Designing a minibinder for a Mycobacteroides YbaB/EbfC family DNA-binding protein

Target sequence: MKGLPKQQLDGLSALLNVAYEYAEKVDNYSASSLEDEPIQVSINGKGKITNCEMRQGLQRELTATELSEAFTDAIDGMSRRAEVECIEMLDEMRKQSQAIASKFEHSAEYGSALASLGGFKTAGG

Starting binder, 86 residues: MKTDKEKFKELIEKIIKKSKLSKYKQKKLKKIAKLAEKNVTVETLVVFIKAIIELLISVSNSDDPDEYTFRDILDDIAEFVKELAQ

Here is the predicted structure of the unmutated complex.
Amino acid sequence: MKGLPKQQLDGLSALLNVAYEYAEKVDNYSASSLEDEPIQVSINGKGKITNCEMRQGLQRELTATELSEAFTDAIDGMSRRAEVECIEMLDEMRKQSQAIASKFEHSAEYGSALASLGGFKTAGG
Amino acid sequence: MKTDKEKFKELIEKIIKKSKLSKYKQKKLKKIAKLAEKNVTVETLVVFIKAIIELLISVSNSDDPDEYTFRDILDDIAEFVKELAQ
């Protein structure tokens, strides 16, 4: 298989570029708590906490149990937000890749093979 | 002096071996590898790239330099595609 047609090679490169753009968006992703939240949490696209700060004096306003719950809620809340937003970026990449890939699905053999992969759940979408 | 078919099979095997994919997802990638046993074609690569895209959530995002990540997978696929152009 030497000398793939330039159009087909460009299509493969476009698919890879869509995936690289997603990786870049995840690498650059950051979310932070609103400024008026008593516990400020920042999280990156890998789901790692990059900052966690408590408003000065909060430890005097809450019991130890209440403070522990506040930290847990703040972290869980930001973790769920980051997860949702990264899934949305993934779904956009999936839609872009499908648009490019649809231009190459000409063979009945490969159309049947793609249908048999329906176990991925999102391959049909 | 490996053929495109042999290089593609090695790529699939590397991804399956190094990624922490579920057995279900490993089975799906092996089906794609069987399509390549006949010929490495644009259609086979489109299916393969789509399958990798759909598997993203299972691939490690570790900062460990020894961990095989989604970006590592993309780099290996890109190198394979680059070799096809030669």
């Amino acid at each position: 298989m030497k000398g793939l047609p330039k159009q087909q090679l460009d299509g493969l490169s476009a698919l890879l570029n869509v995936a690289y753009e997603y990786a870049e968006k995840v690498d650059n992703y950051s979310a932070s708590s609103l400024e008026d939240e008593p516990i400020q949490v920042s999280i990156n696209g890998k789901g790692k906490i990059t900052n966690c700060e408590m408003r000065q004096g909060l430890q005097r306003e809450l019991t130890a149990t209440e403070l522990s719950e506040a930290f847990t809620d703040a972290i869980d809340g930001m973790s769920r937000r980051a997860e949702v937003e990264c899934i949305e970026m993934l779904d956009e990449m999936r839609k872009q890749s499908q648009a490019i890939a649809s231009k190459f699905e000409h063979s009945a053999e490969y159309g049947s093979a793609l249908a048999s992969l329906g176990g991925f759940k999102t391959a049909g979408g | 002096m490996k053929t495109d078919k042999e290089k593609f099979k090695e790529l699939i095997e590397k991804i399956i071996k190094k990624s922490k994919l579920s057995k279900y997802k490993q089975k799906k990638l092996k089906k794609i590898a069987k399509l390549a046993e006949k010929n490495v074609t644009v259609e086979t690569l489109v299916v393969f790239i789509k399958a990798i895209i759909e598997l993203l959530i299972s691939v490690s995002n570790s900062d460990d330099p020894d961990e095989y990540t989604f970006r590592d997978i993309l780099d290996d696929i890109a190198e394979f595609v680059k070799e096809l152009a030669q």

The site is mostly helical. On the target, one stretch runs from Leu4 through Leu12 and Tyr20 to Asp27, and another from Met93 through Phe104 and Tyr110 to Phe120, with Lys46 and Lys48 in a separate loop. The binder meets these with helices 2, 3 and 4 and their loops. All structures and binding effects here are computed predictions, not laboratory measurements. Each variant edits the best design so far, the incumbent.

1. Lys50Glu reverses a charge on binder helix 3, where the lysine hydrogen-bonds to target Gln98 and rests against Ala101. In summary, the predicted change is neutral. Glutamate keeps only the Ala101 contact, so the hydrogen bond seems dispensable in this design.

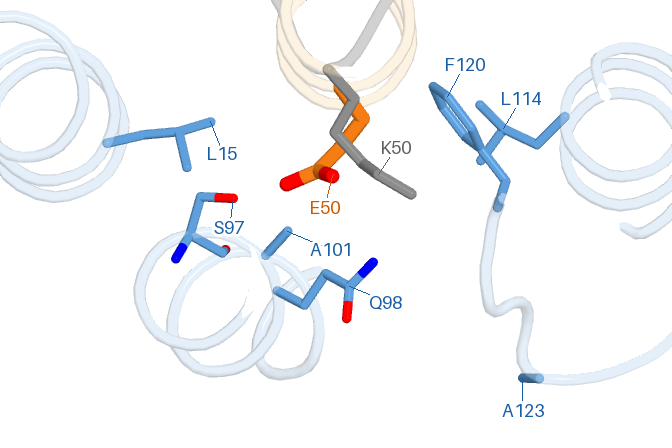
Lys50Glu near target Gln98 and Ala101, with the old side chain gray, the new one orange and target residues blue. Here and below, any dashes link polar atoms that lie close in one sampled model; the description keeps to bonds found in a majority of the models.

2. Val47Ile enlarges a helix 3 side chain that touches target Leu114. Computed against the incumbent, binding is flat. Isoleucine meets the target's Tyr110 and Ala113 instead, apparently trading one hydrophobic contact for others of similar worth.

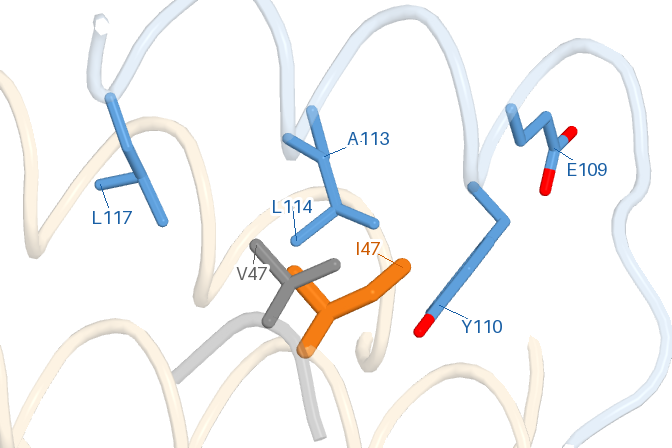
Val47Ile with target Tyr110, Ala113 and Leu114.

3. Asp75Asn removes a charge on helix 4, where the aspartate makes hydrogen bonds with target Tyr20, one involving backbone. The variant shows improved predicted binding and becomes the incumbent. Asparagine keeps both bonds, while binder Val42 gains target Leu4 and binder Lys50 gains target Ser97. A neutral group may sit more comfortably on a target helix that also carries the acidic Glu24 and Asp27.

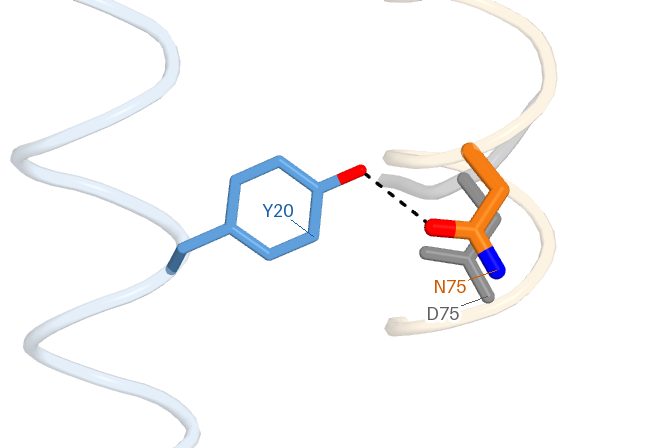
Asp75Asn beside target Tyr20.

4. Val42Lys puts a long, charged side chain at the start of helix 3, where valine contacts target Leu4, Pro5 and Gln8. In the model, this looks like a large step backward. Lysine lies against the target's Lys2 and Leu4, and binder Val46, Ile49 and Lys50 each lose a contact. A positive charge beside another lysine, in place of compact hydrophobic packing, probably unsettles the helix.

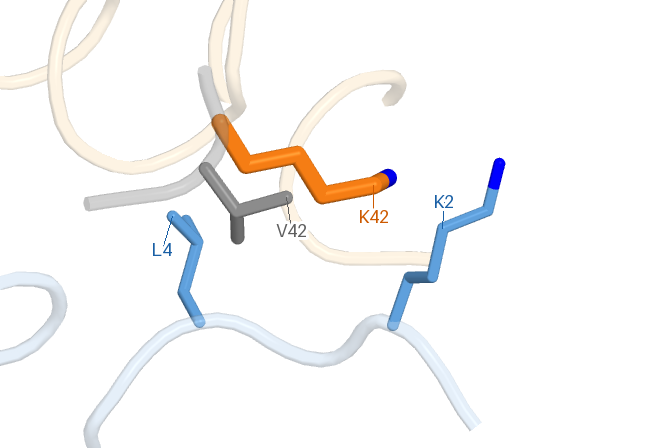
Val42Lys with target Lys2 and Leu4, the old binder laid onto the new pose.

5. Lys28Gln neutralizes a helix 2 residue that leans on target Phe120. The prediction is no gain, no loss. Glutamine touches the target's Gly119 instead, and nearby binder residues pick up contacts, perhaps compensating.

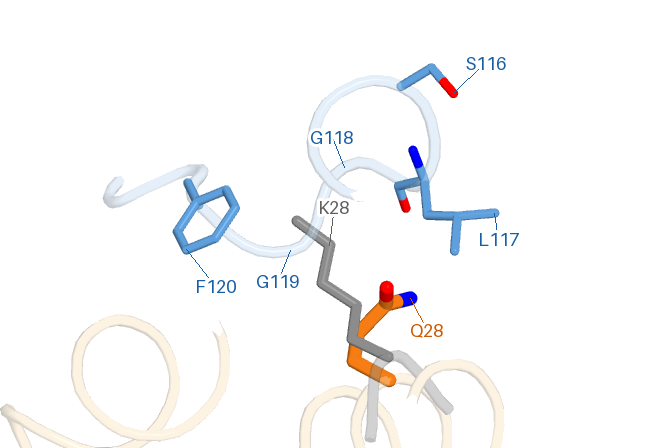
Lys28Gln near target Gly119 and Phe120.

6. Leu84Ala trims a residue near the end of helix 4 that contacts target Leu4. Under this edit, predicted affinity moves downward. Alanine holds no lasting contact with the target, and its lone methyl group is probably too short to reach.

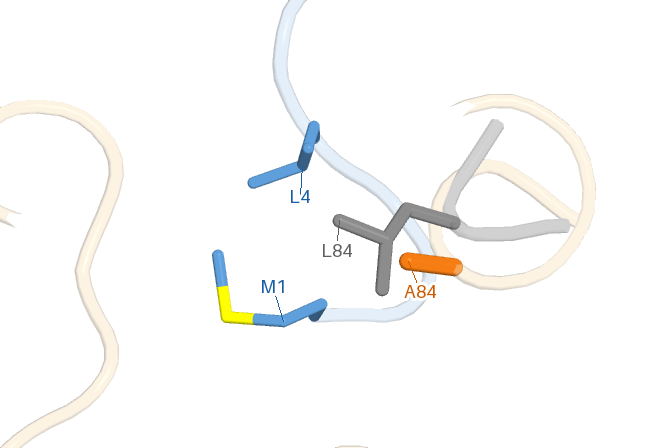
Leu84Ala with target Met1 and Leu4.

7. Phe48Ile replaces a helix 3 aromatic ring that has no consistent target contact. The computed result is a neutral change. Isoleucine makes none either, which suggests that the ring contributes little to this interface.

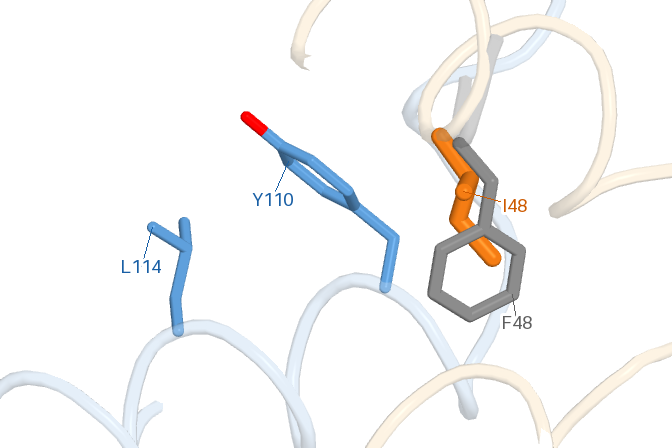
Phe48Ile near target Tyr110 and Leu114.

8. Leu84Met gives the binder's contact with target Leu4 a longer, unbranched side chain. Relative to the incumbent, the computed outcome is negative for binding. Methionine still reaches Leu4, but the pose shifts: the binder's Lys28, Val46 and Lys50 lose target Phe120, Leu12 and Leu15, respectively, while other contacts form. Shape seems to matter here along with hydrophobicity.

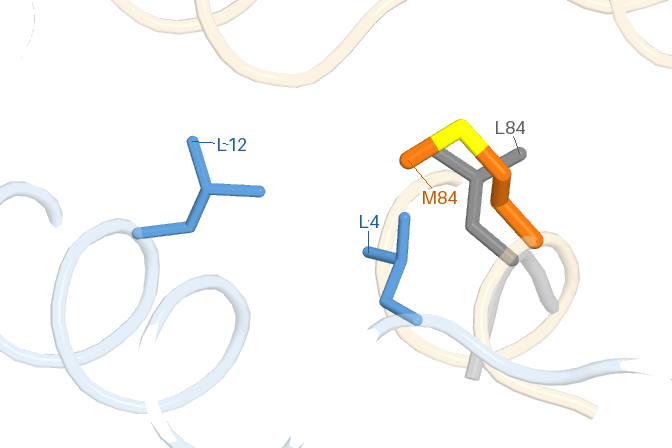
Leu84Met with target Leu4 and Leu12.

9. Asn39Ser shortens a residue in the loop before helix 3 that has no regular partner on the target. The variant shows reduced predicted binding. Serine has no partner either, and binder Lys50 loses target Leu15 and Ser97 while helix 2 gains contacts. The loop may help position the helices, but the contacts give no clear explanation.

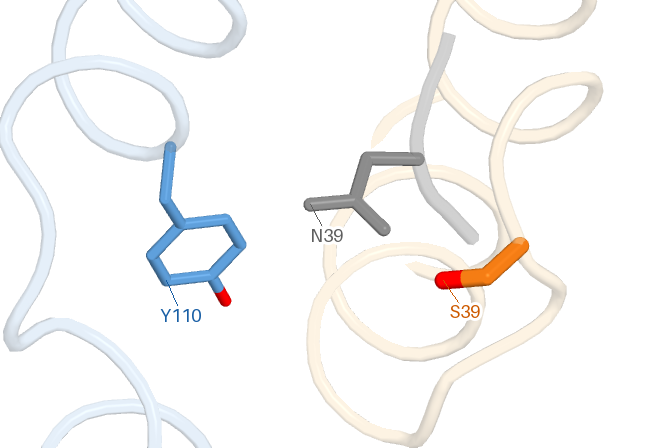
Asn39Ser near target Tyr110.

10. Leu84Val puts a smaller branched residue where leucine meets target Leu4. As modelled, it looks like a wash. Valine preserves that contact. Taken with alanine and methionine, this suggests that the position needs enough reach and prefers a branched shape.

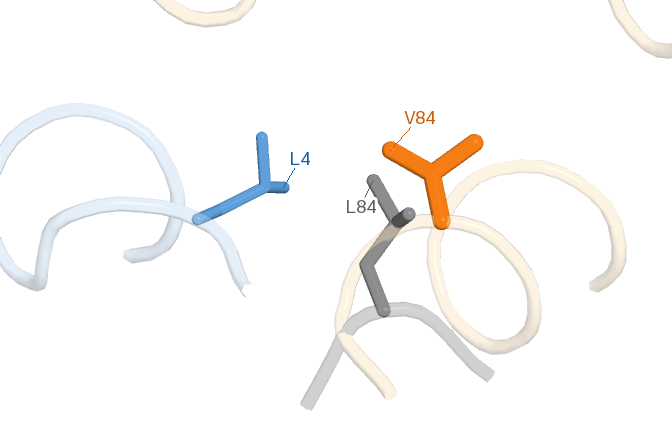
Leu84Val beside target Leu4.

11. Lys50Glu is now made on the Asn75 incumbent, whose lysine touches target Leu15, Ser97, Gln98 and Ala101 and hydrogen-bonds to Gln98. The variant is predicted to bind worse and is dropped. Glutamate contacts only the target's Ala101 and Leu114. The lysine is more engaged here than in the starting design, which may explain why the same edit now has a cost.

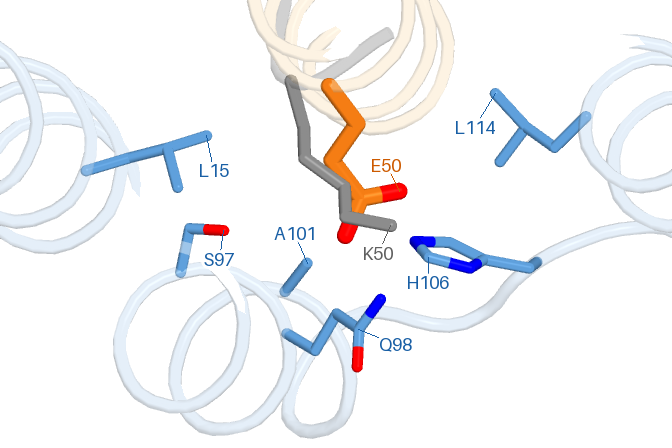
Lys50Glu with target Leu15, Ser97, Gln98, Ala101 and Leu114.

12. Asn75Ser shortens the binder residue that is doubly hydrogen-bonded to target Tyr20. Predicted affinity barely moves. Serine keeps only the backbone bond, so the earlier gain at this position more likely came from shedding aspartate's charge than from anything special to asparagine.

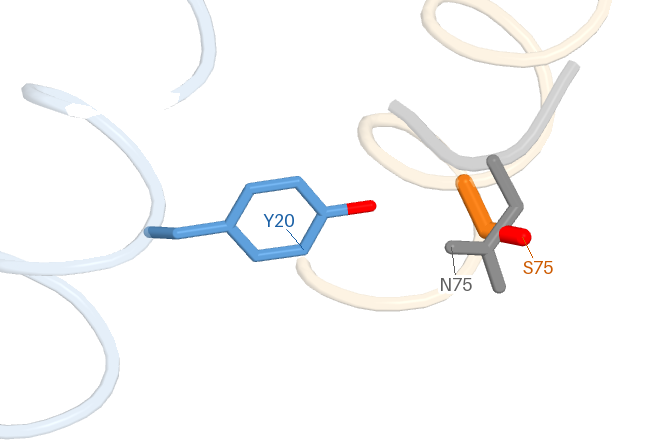
Asn75Ser beside target Tyr20.

13. Phe48Val further shrinks the helix 3 position where phenylalanine lacks a stable target contact. The modelled change is neutral. Valine does touch target Tyr110 and Leu114, a reminder that added contacts need not improve a prediction.

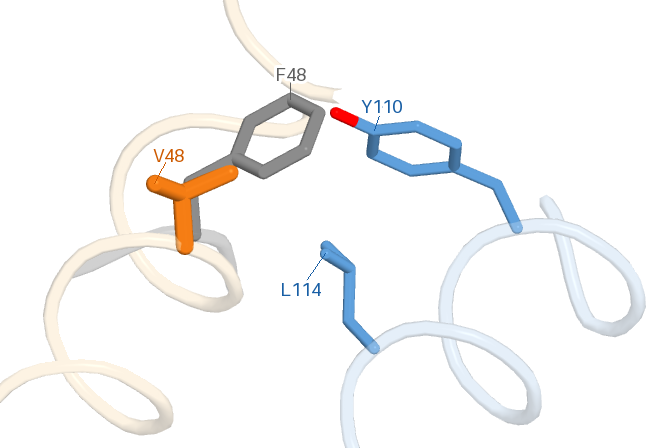
Phe48Val with target Tyr110 and Leu114.

14. Ile49Ala cuts back a helix 3 residue nestled against target Leu12 and Leu15. Against the incumbent, computed binding is weaker. Alanine only grazes the two leucines, probably leaving a gap in the hydrophobic packing.

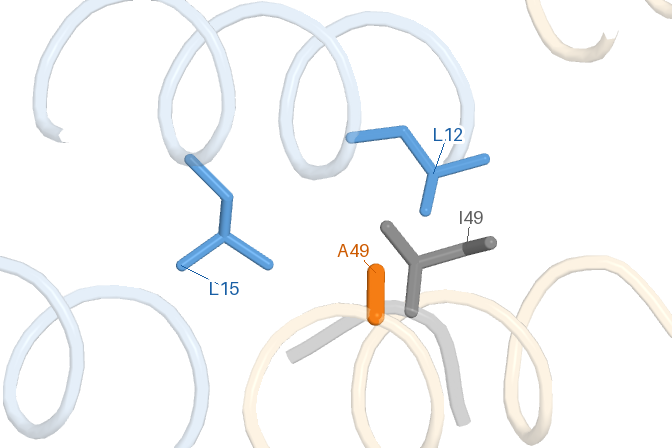
Ile49Ala with target Leu12 and Leu15.

15. Phe70Met exchanges a helix 4 ring, which rests on target Ala23, for a flexible chain. The variant shows reduced binding in the prediction. Methionine touches the target's Tyr22 as well as Ala23, but the pose moves, and binder Val46, Lys50 and Ile57 each lose a contact. The rigid ring may help hold the binder in register.

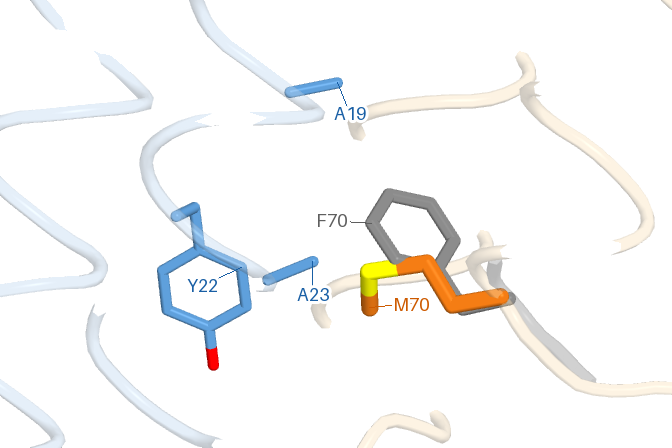
Phe70Met with target Ala19, Tyr22 and Ala23.

16. Ile53Thr introduces a hydroxyl on helix 3, where isoleucine contacts target Leu15 and Ala19. This looks like a step backward for predicted binding. Threonine keeps Ala19 and meets target Met93 but gives up Leu15, as does binder Lys50. A smaller, more polar side chain likely suits this greasy surface less well.

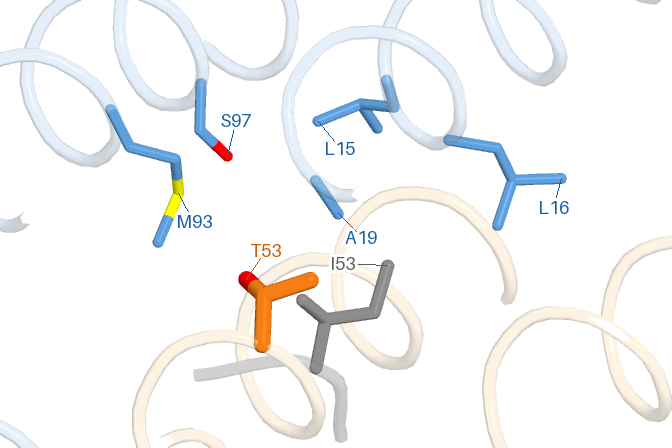
Ile53Thr with target Leu15, Ala19 and Met93.

17. Lys25Arg keeps the positive charge at a helix 2 position with no persistent target contact. The model gives neither gain nor loss. Arginine just brushes target Ala123, presumably too peripheral a contact to matter.

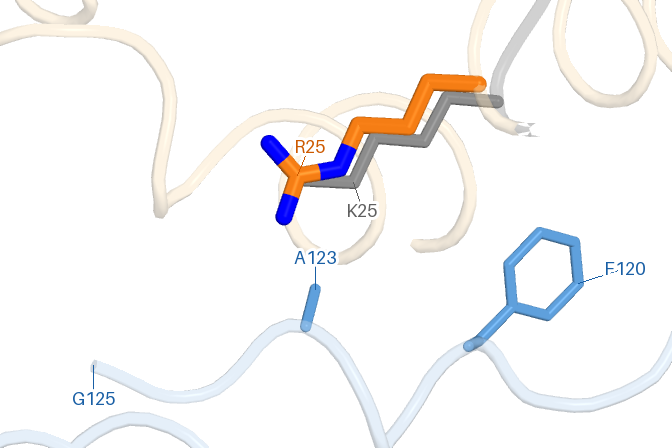
Lys25Arg near target Phe120, Ala123 and Gly125.

18. Leu74Asn makes a helix 4 residue polar, where leucine lies against target Ala19 and Tyr20 and shares a backbone hydrogen bond with Tyr20. Under this edit, predicted affinity falls sharply. The complex can no longer be modelled with confidence, so new contacts cannot be read. Burying an amide in place of leucine probably removes a hydrophobic anchor.

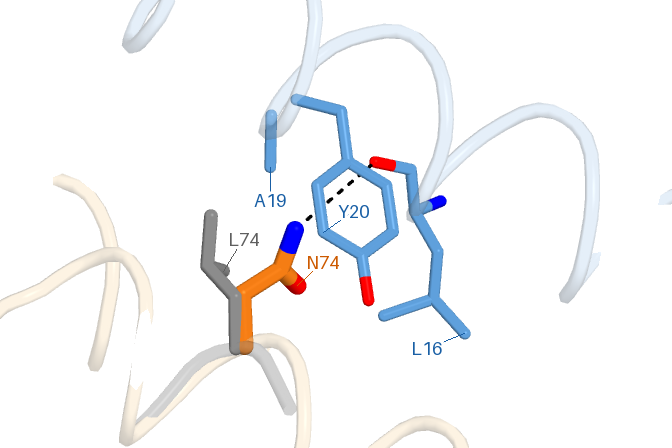
Leu74Asn with target Leu16, Ala19 and Tyr20.

19. Leu35Glu adds a charge on helix 2, where the incumbent's leucine has no sustained target contact. The predicted result is an improvement, and the variant becomes the incumbent. Glutamate lies against target Ser116, and binder Asn39 gains a hydrogen bond to target Glu109. Binder Val46 takes up target Leu15 as binder Ile49 and Lys50 release it. A polar residue may suit this edge better than an underused leucine, though the rearrangement leaves the cause uncertain.

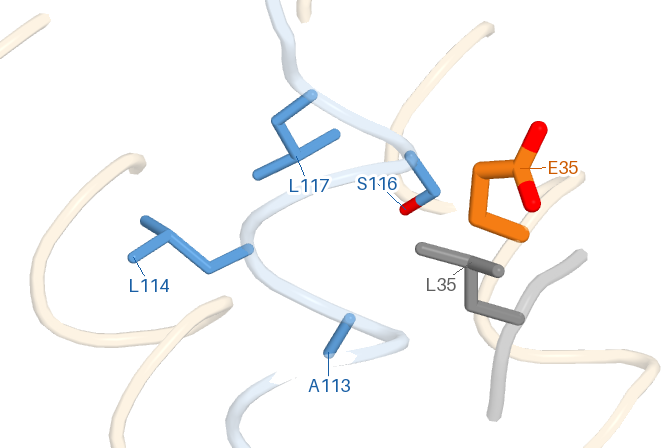
Leu35Glu with target Ala113, Leu114, Ser116 and Leu117.

The best design overall is Leu35Glu/Asp75Asn. It is predicted to bind far better than the start, with a confidently modelled interface.

Final binder: MKTDKEKFKELIEKIIKKSKLSKYKQKKLKKIAKEAEKNVTVETLVVFIKAIIELLISVSNSDDPDEYTFRDILNDIAEFVKELAQ

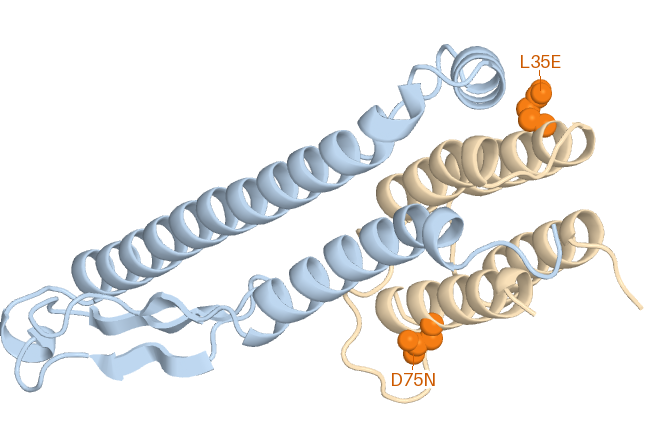
The whole final complex, target pale blue and binder pale orange, with the side chains of Leu35Glu/Asp75Asn as orange spheres.

Against this target, the predictions favor a hydrophobic face covering the target's stretch from Leu4 to Ala23. On the binder, Leu74, against target Ala19 and Tyr20, and the compact Val42, near target Gln8, appear the most sensitive, and a polar or charged replacement at each brings a large predicted loss. Binder positions 49 and 53 favor full-sized hydrophobic side chains, position 70 phenylalanine over methionine, and position 84 leucine or valine.

Around that face, the predictions favor an uncharged polar residue at binder position 75, facing target Tyr20, and glutamate at 35, beside target Ser116. They also favor keeping the binder's Lys50, near target Gln98, and its loop residue Asn39. Binder positions 25, 28, 47 and 48 tolerate the replacements tried. The things to avoid are positive charge at binder position 42, negative charge at 50 or 75, and cutting the hydrophobic contacts down to alanine or making them polar.